# Substitutions in a nanobody against a helix-turn-helix regulator

The nanobody in this study covered a surface of helices and loops on a cyanobacterial helix-turn-helix transcriptional regulator. The helices presented mostly nonpolar side chains, while the loops offered exposed backbone and an acidic side chain.

Target sequence: MPKKPDPPSPTEISPLKQLREELGMSQEDFARALGISGQTVSRWELRKNVPTFTVQQMKALERLLQTIGKTILDLPDQL

Starting nanobody sequence: DVQLVESGGGLVNPGGSLRLSCAASGRPLSRYVTGWFRQAPGKEREFVVAIFRSIIVYDAVSLEGRFTISRDNAKNTVYLQINSLRPEDTAVYYCASGNLRALINAPLPSEWDYWGQGTLVTVSS

Predicted starting complex, target first:
């Protein structure tokens, strides 16, 4: 059996990509706002790496979410 | 009535590893923020790492490489794997639980609702 009965969404749209697009930001802009590389953002959106954050990066992410009236609680359980 | 119980501390040689456990009752850790702090002799309690859903927040990038947090929802337990232990890691390690405010303000102990009793990690020098 090559796949399990409940794979991730066939669209493969990561929650972080959806957030970034809702913010109207490129991968580079999003990376700059968080203080990471564009490659790191790309790998997170392709789900090659599990996202991890420093305290500073977490605060930056929360600030970005607040610009669209959201908070960390509005993100899905799995990023 | 929330209780957090840490275990897994002990005496270890430099370069060694330990896995600490934080078993919780009274709240499902899968729905709350769980974090680890440590307090070295004569120092302030300091934030190490926290987990909320799939989100992991470290105090600093250097800790990300040596400290790995994980959660077992079936056991309502959060773990801290500490690798490449150094004498400077000697401390009492505390598990804490809180809500989103704790995640955003992780270094501030006052933002955390519940604390365990601590487990002592001693790294010989």
């Amino acid at each position: 059996m090559p796949k399990k009965p409940d794979p991730p969404s066939p669209t493969e749209i990561s929650p972080l990509k959806q957030l970034r697009e809702e913010l109207g930001m490129s991968q580079e802009d999003f990376a700059r706002a968080l203080g990471i590389s564009g490659q790191t953002v790309s790998r997170w959106e392709l789900r090659k790496n599990v996202p991890t954050f420093t305290v500073q990066q977490m605060k930056a992410l929360e600030r970005l979410l607040q610009t669209i009236g959201k908070t960390i609680l509005d993100l899905p359980d799995q990023l | 009535d929330v209780q957090l119980v840490e275990s897994g501390g002990g005496l270890v040689n430099p370069g060694g590893s330990l896995r600490l456990s934080c078993a919780a009752s009274g709240r499902p850790l899968s729905r709350y923020v769980t974090g680890w702090f440590r307090q070295a002799p004569g120092k302030e309690r300091e934030f190490v790492v926290a987990i909320f859903r799939s989100i992991i927040v470290y105090d600093a990038v250097s800790l990300e490489g040596r400290f790995t947090i994980s959660r077992d929802n079936a056991k309502n337990t959060v773990y801290l794997q500490i690798n490449s232990l150094r004498p400077e890691d000697t401390a009492v390690y505390y598990c804490a639980s809180g809500n989103l405010r704790a995640l955003i303000n992780a270094p501030l102990p006052s933002e955390w609702d519940y604390w365990g009793q601590g487990t002592l990690v001693t790294v010989s020098s």

Numbering is sequential along each chain and follows no antibody scheme. All structures and binding outcomes were computed rather than measured.

At the start, the nanobody's CDR2 ran alongside target Thr52 to Val55 and reached target Ile72 to Leu79. CDR3 met target Val55, Glu62, Ile72 and Leu73. From the framework, Phe47 rested on target Val55 and Glu64 hydrogen-bonded to target Thr52. Each variant was made from the current lead, initially this design, and compared with it. All substitutions were in the nanobody.

## F52I/S54R/Y58F

In CDR2, Phe52 lay against target Ile72 and Leu73. Ser54 hydrogen-bonded to the backbone of target Asp77 and Leu79, and Tyr58 paired its main chain with target Phe53 and Val55. The combination was best thought of as a predicted downgrade to binding. No reliable complex emerged. Arginine may have crowded the snug serine site, but no single change could be blamed.

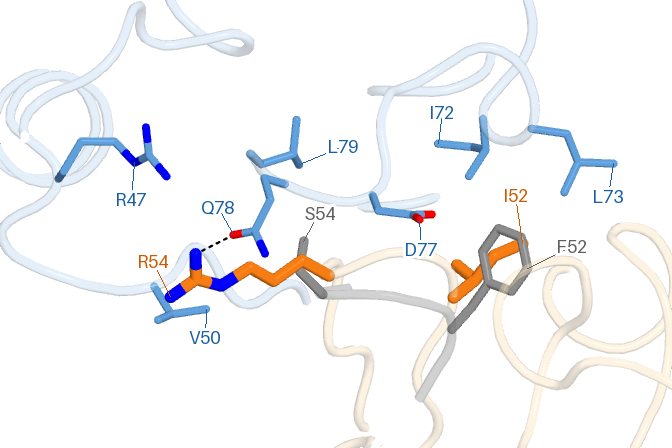
S54R and F52I near target Ile72, Leu73, Asp77 and Leu79, with old side chains gray, new ones orange and target residues blue. In every panel, a dashed line is a polar contact in that particular model; some don't hold up in repeat predictions, and the text doesn't count them.

## I56T

Ile56 in CDR2 rested on target Thr52 and shared a backbone hydrogen bond with target Phe53. Under I56T, predicted binding was better, and the variant became the current lead. Threonine kept the same contacts, so they did not explain the gain. A small, partly polar side chain may suit the polar target threonine.

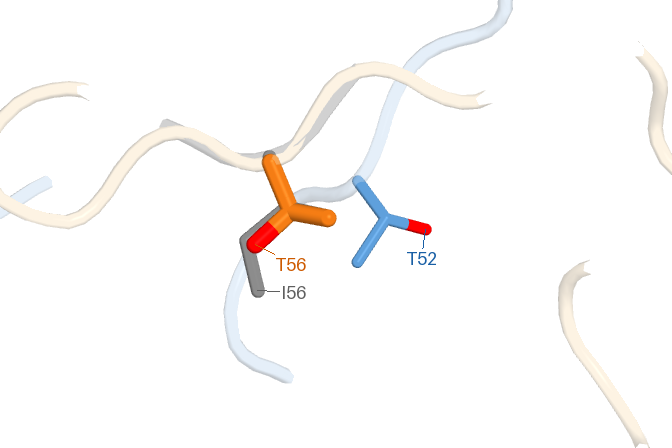
I56T beside target Thr52.

## T56I/L100V

This variant restored isoleucine beside target Thr52 and shortened CDR3 Leu100, which touched target Ile72 and Leu73. Per the model, the pair probably left affinity about the same, so the lead stood. Both positions kept their partners. Since isoleucine alone had fared worse than threonine, Val100 may have offset that cost.

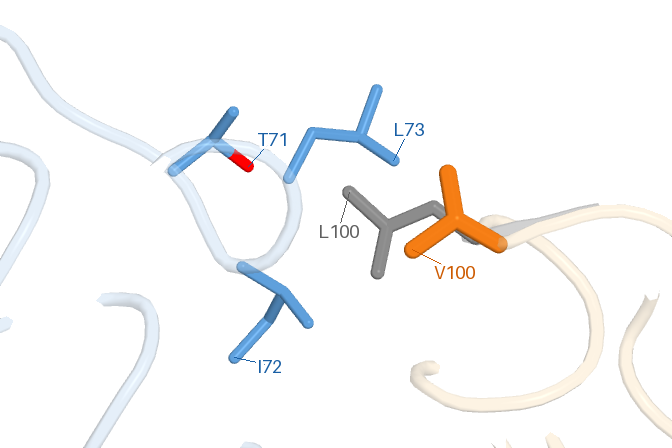
L100V near target Thr71, Ile72 and Leu73.

## I55V/D59W/L103R

In CDR2, Ile55 nestled against target Phe53 and Leu79, while Asp59 grazed target Val55. CDR3 Leu103 lightly brushed target Met58 and Ile72. Set against the current lead, the variant was a far weaker predicted binder and had no dependable pose. Lost packing, a bulky tryptophan or a charge beside nonpolar residues could each have contributed.

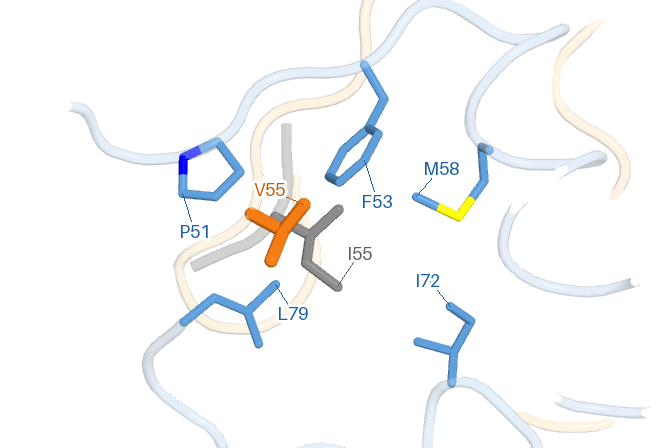
I55V overlaid on the earlier pose, near target Phe53, Met58, Ile72 and Leu79.

## T56V

Thr56 sat against target Thr52, and valine exchanged its hydroxyl for a methyl group. In our computational screen, T56V was predicted to weaken binding. The local contacts survived, and nanobody Val57 even gained one with target Phe53. Because valine and threonine are nearly the same shape, the result suggested that the hydroxyl mattered more than size.

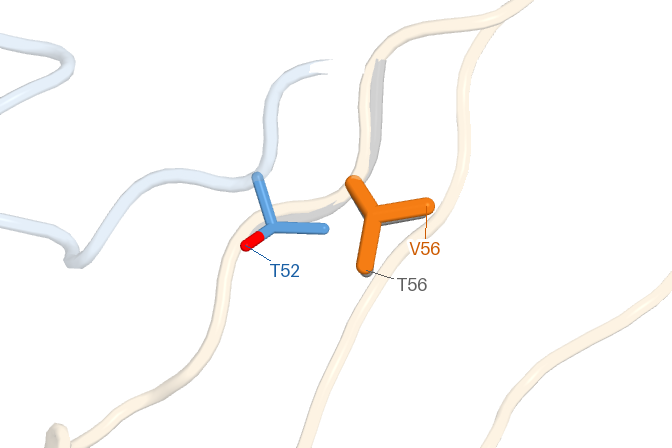
T56V beside target Thr52.

## R53L

Arg53 in CDR2 formed a salt bridge with target Asp77 and hydrogen-bonded to the backbone of target Leu73 and Leu75. Scoring placed R53L far below the current lead in predicted binding. The complex could no longer be modelled with confidence. Leucine has neither a charge nor side-chain hydrogen-bond donors, so it probably removed a polar anchor.

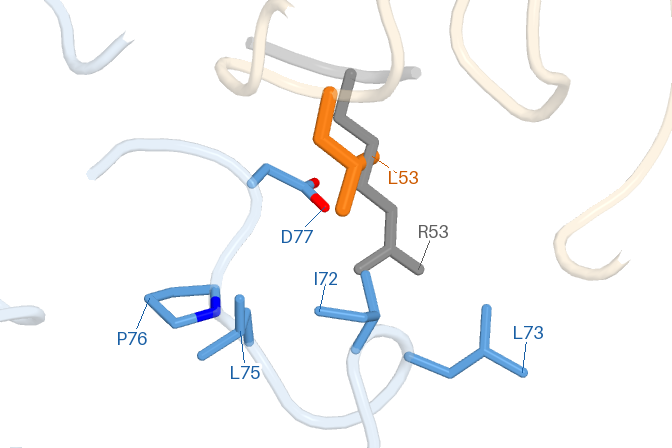
R53L near target Leu73, Leu75 and Asp77.

## T56I/L100H/I104V

Thr56 adjoined target Thr52, Leu100 touched target Ile72 and Leu73, and CDR3 Ile104 leaned on target Glu62. Together, the substitutions amounted to a predicted upgrade, and all three passed into the new lead.

His100 touched only target Leu73, Val104 stayed on target Glu62, and nanobody Val57 gained contact with target Phe53. Isoleucine at 56 had been the poorer choice earlier, so the benefit probably came from CDR3, although its two changes were not separated.

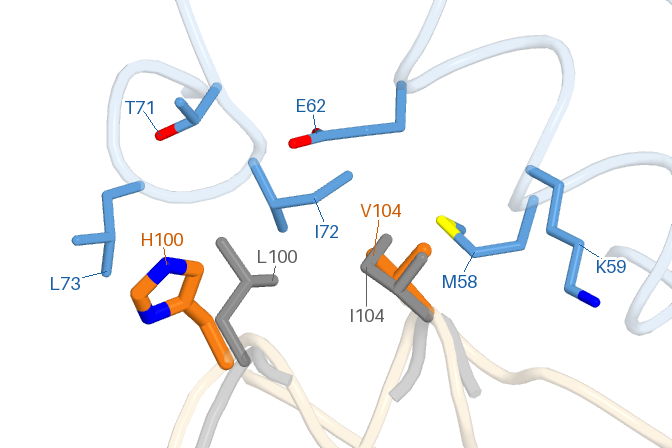
I104V and L100H near target Met58, Glu62, Ile72 and Leu73.

## I56R/Y58T

Ile56 and Tyr58 both now rested on target Thr52. Both bonded through their backbones to target Phe53, and Tyr58 also to target Val55. Under I56R/Y58T, modelled binding was worse. Arg56 reached target Val50 and nanobody Val104 met target Met58, but Thr58 lost the bond to target Val55, and nanobody Glu64 lost its bond to target Thr52. The added packing apparently did not repay the lost hydrogen bonds.

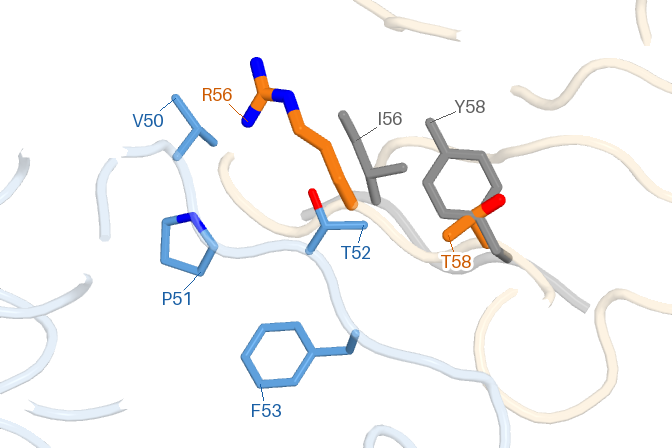
Y58T and I56R along target Val50 to Phe53.

## Y58H

Here only Tyr58 changed, at its place against target Thr52, Phe53 and Val55. Per the model, Y58H probably lowered affinity sharply, and no trustworthy pose remained. Histidine has the same backbone groups, so the tyrosine side chain evidently mattered, perhaps by holding this stretch of CDR2 in position for pairing.

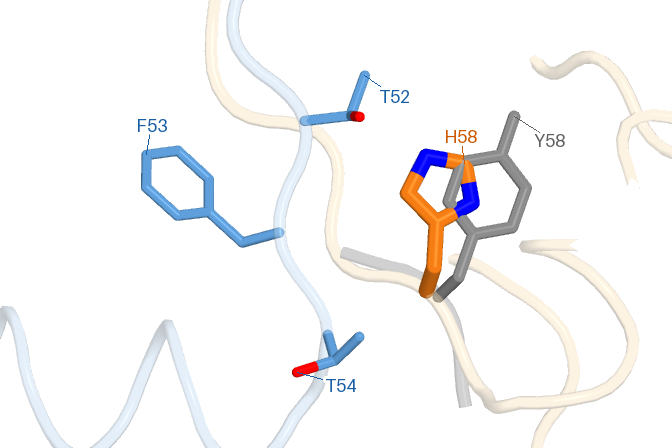
Y58H overlaid on the earlier pose, beside target Thr52, Phe53 and Thr54.

## D59E

Asp59 made only glancing contact with target Val55, and glutamate lengthened it by a methylene group without changing its charge. Compared with the current lead, the variant was a far weaker predicted binder, with no reliable placement. So slight a contact did not explain the loss. Aspartate may have helped shape the nanobody's own backbone.

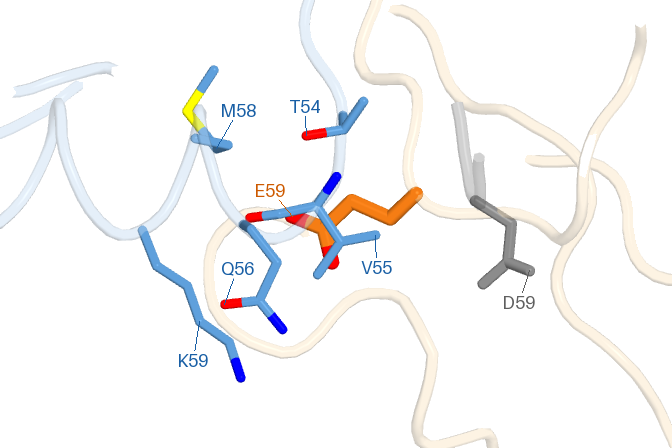
D59E overlaid on the earlier pose, near target Thr54, Val55 and Lys59.

## Y58F/D59E/V104M

This variant removed the hydroxyl of Tyr58 beside target Thr52, lengthened Asp59 near target Val55, and replaced Val104 on target Glu62. The screen predicted much weaker binding and gave no credible complex. D59E had done the same alone, so little could be inferred about the other substitutions.

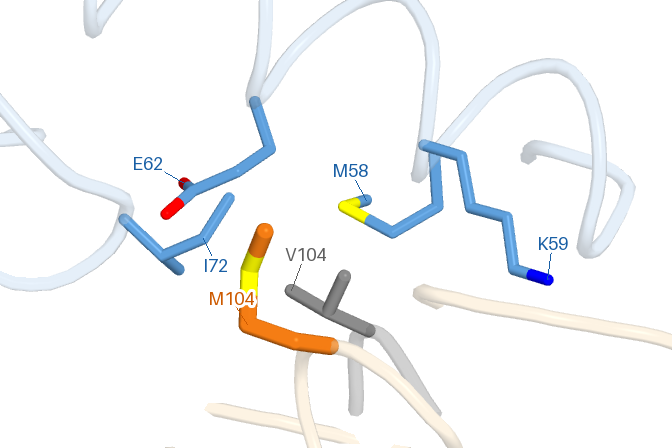
V104M overlaid on the earlier pose, near target Met58, Lys59, Glu62 and Ile72.

## H100N

His100 lay against target Leu73. Scoring put the predicted binding of H100N far below that of the current lead, and the pose became uncertain. Leucine, valine and histidine had all been accommodated here. Each offers a hydrocarbon surface or ring to the target leucine, which a small polar amide probably could not match.

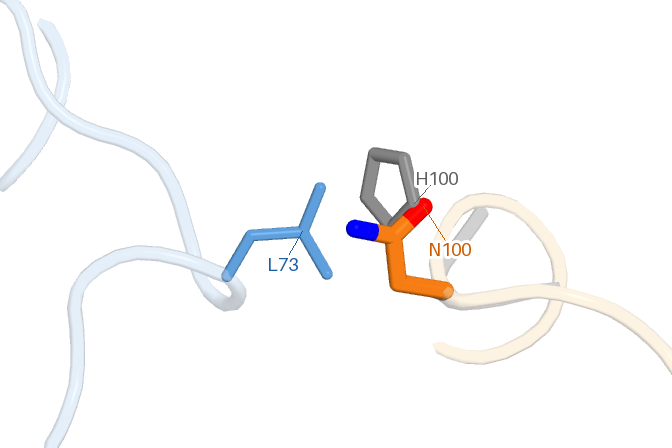
H100N overlaid on the earlier pose, beside target Leu73.

## Y58E/H100L/V104I

Tyr58, paired with target Phe53 and Val55, became glutamate. His100 on target Leu73 and Val104 on target Glu62 reverted to their starting residues. The set was a large predicted downgrade.

Leu100 touched target Thr71, Ile72 and Leu73, and Ile104 stayed on target Glu62. However, Glu58 lost the bond to target Val55, while nanobody Val57 and Glu64 parted from target Phe53 and Thr52, respectively. The reversions undid an earlier gain, and losing tyrosine probably added to the cost.

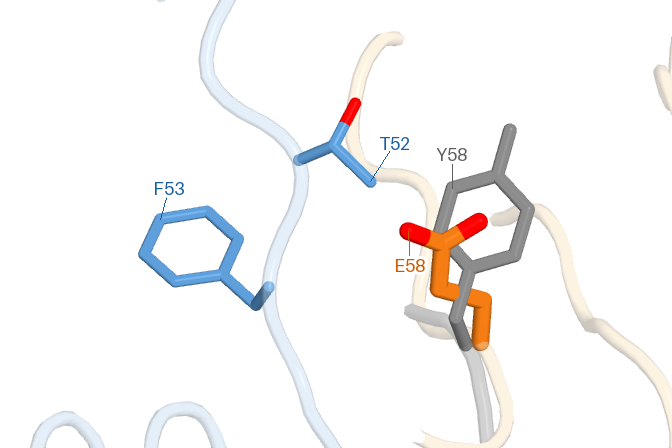
Y58E beside target Thr52 and Phe53.

## I55L/I56L

Ile55 contacted target Phe53 and Leu79, and Ile56 contacted target Thr52 and Phe53. With leucine at both positions, predicted binding was far worse, and no convincing pose was found. Leucine matches isoleucine in size but branches farther from the backbone. That may have spoiled the fit at either site or weakened the extended conformation that beta-branched residues favor.

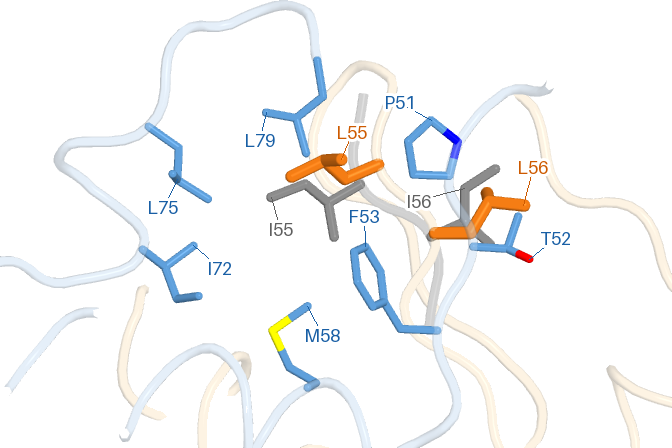
I55L and I56L overlaid on the earlier pose, near target Thr52, Phe53, Ile72 and Leu79.

## I56T/V104G

Ile56 beside target Thr52 became threonine again, and Val104 on target Glu62 gave up its side chain. Per the model, the pair probably boosted affinity, and both entered the current lead.

The Gly104 backbone hydrogen-bonded to target Lys59 and Glu62, and nanobody Asn105 also bonded to target Lys59. Nanobody Ile55 gained target Ile72, while Tyr58 left target Thr52. Glycine plausibly let CDR3 approach the charged helix surface, although threonine, favorable earlier, may have shared the credit.

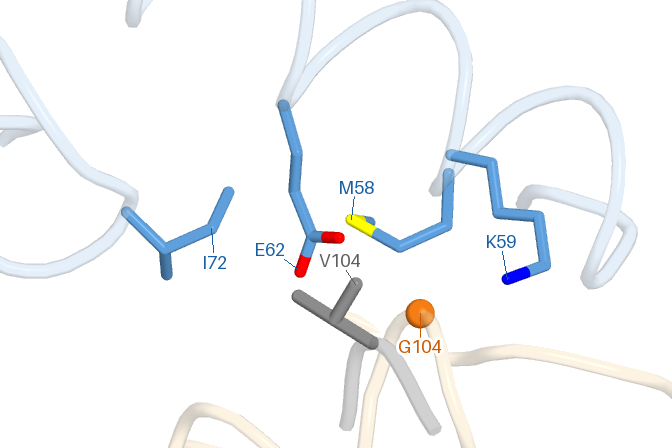
V104G near target Met58, Lys59, Glu62 and Ile72.

## G104N

Gly104 used its backbone to engage target Lys59 and Glu62. Set against the current lead, G104N was a weaker predicted binder. Asparagine merely rested on target Glu62, and the Gly104 hydrogen bonds disappeared. Nanobody Asn105 lost target Lys59 and Ile55 lost target Ile72, although Tyr58 regained target Thr52. Even a polar side chain seemed to obstruct the close approach.

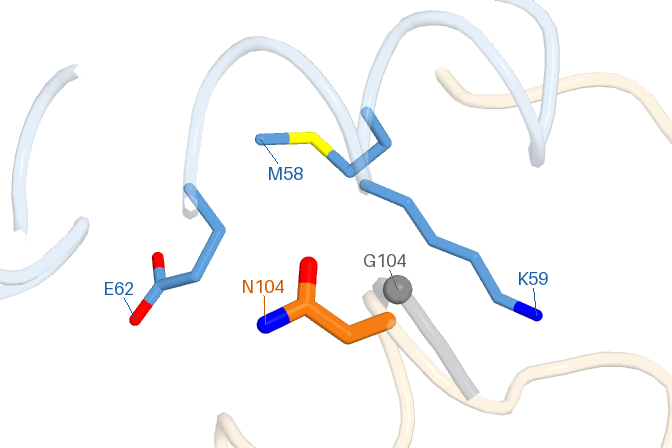
G104N near target Met58, Lys59 and Glu62.

## Y58H/G104T/N105T

Tyr58 paired with target Phe53 and Val55, Gly104 bonded to target Lys59 and Glu62, and Asn105 bonded to target Lys59. In our computational screen, replacing all three was predicted to weaken binding greatly.

His58 kept only the bond to target Phe53. Thr104 pressed on target Met58, Lys59 and Glu62 without hydrogen bonding, and Thr105 made no lasting contact. Nanobody Phe52, Ile55 and Glu64 also lost contacts. The result fitted the earlier costs of histidine at 58 and a side chain at 104, leaving the share of N105T unknown.

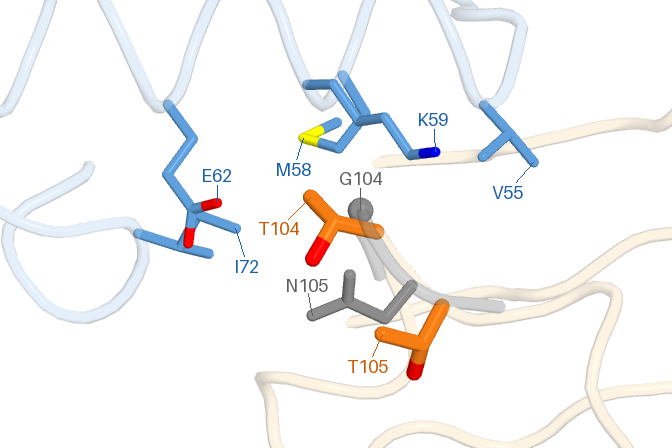
G104T and N105T near target Val55, Met58, Lys59 and Glu62.

## F52L/R53K/Y58N

Phe52 covered target Ile72 and Leu73, Arg53 formed its salt bridge with target Asp77, and Tyr58 paired with target Phe53 and Val55. Scoring placed this variant far below the current lead in predicted binding.

Lys53 kept the salt bridge and touched target Leu73, but Leu52 scarcely reached its partners and Asn58 lost target Val55. Nanobody Phe47, Glu64 and Gly104 lost contact with target Val55, Thr52 and Glu62, respectively. Removing both aromatic rings probably loosened the interface, though the substitutions were not tested separately.

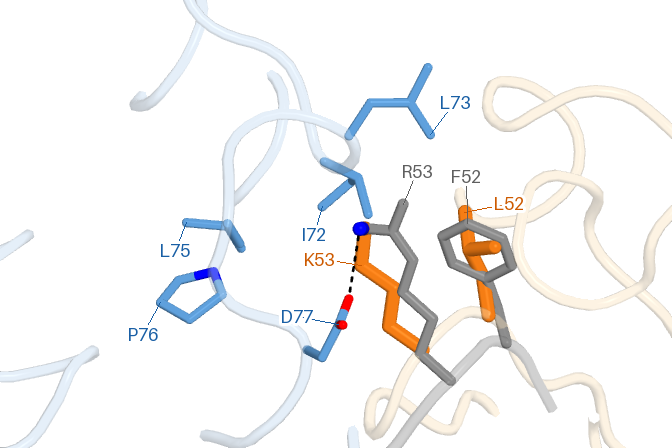
R53K and F52L near target Ile72, Leu73 and Asp77.

## The final design and the target's preferences

The best design came from the I56T/V104G variant and differed from the start by I56T/L100H/I104G. Its predicted binding was far better than the starting design's, and its interface was modelled with confidence.

Final nanobody sequence: DVQLVESGGGLVNPGGSLRLSCAASGRPLSRYVTGWFRQAPGKEREFVVAIFRSITVYDAVSLEGRFTISRDNAKNTVYLQINSLRPEDTAVYYCASGNHRALGNAPLPSEWDYWGQGTLVTVSS

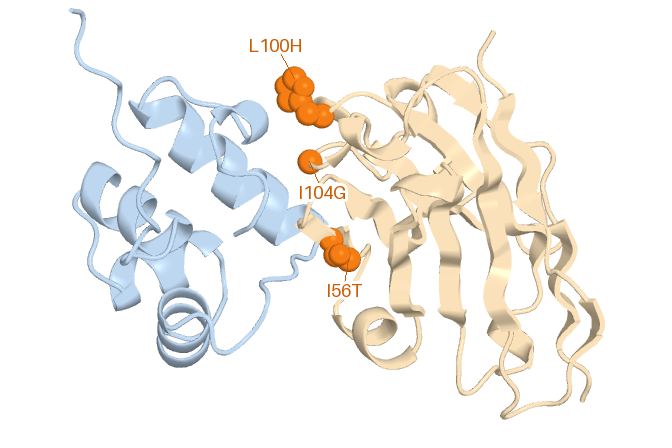
The final complex, with the target pale blue, the nanobody pale orange and side chains that differ from the start as orange spheres.

The predictions favored a CDR2 that paired its backbone with target Phe53, Val55 and Asp77. They favored a positive residue at nanobody position 53 facing target Asp77, threonine at 56 beside target Thr52, tyrosine at 58 and aspartate at 59. Nanobody Phe52, Ile55, Val57 and Leu103 covered the nonpolar patch of target Phe53, Val55, Met58, Ile72, Leu73 and Leu79, while Ser54 bonded to the adjoining loop. These residues appeared worth keeping, although none was tested alone.

In CDR3, the predictions favored histidine or an aliphatic residue at 100 against target Leu73. Glycine at 104 was preferred, with its backbone meeting target Lys59 and Glu62 and Asn105 bonding to the same lysine.

The models argued against removing the charge at nanobody position 53, replacing Tyr58, lengthening Asp59, placing asparagine at 100 or restoring a side chain at 104. Even conservative substitutions in CDR2 could carry a large predicted cost.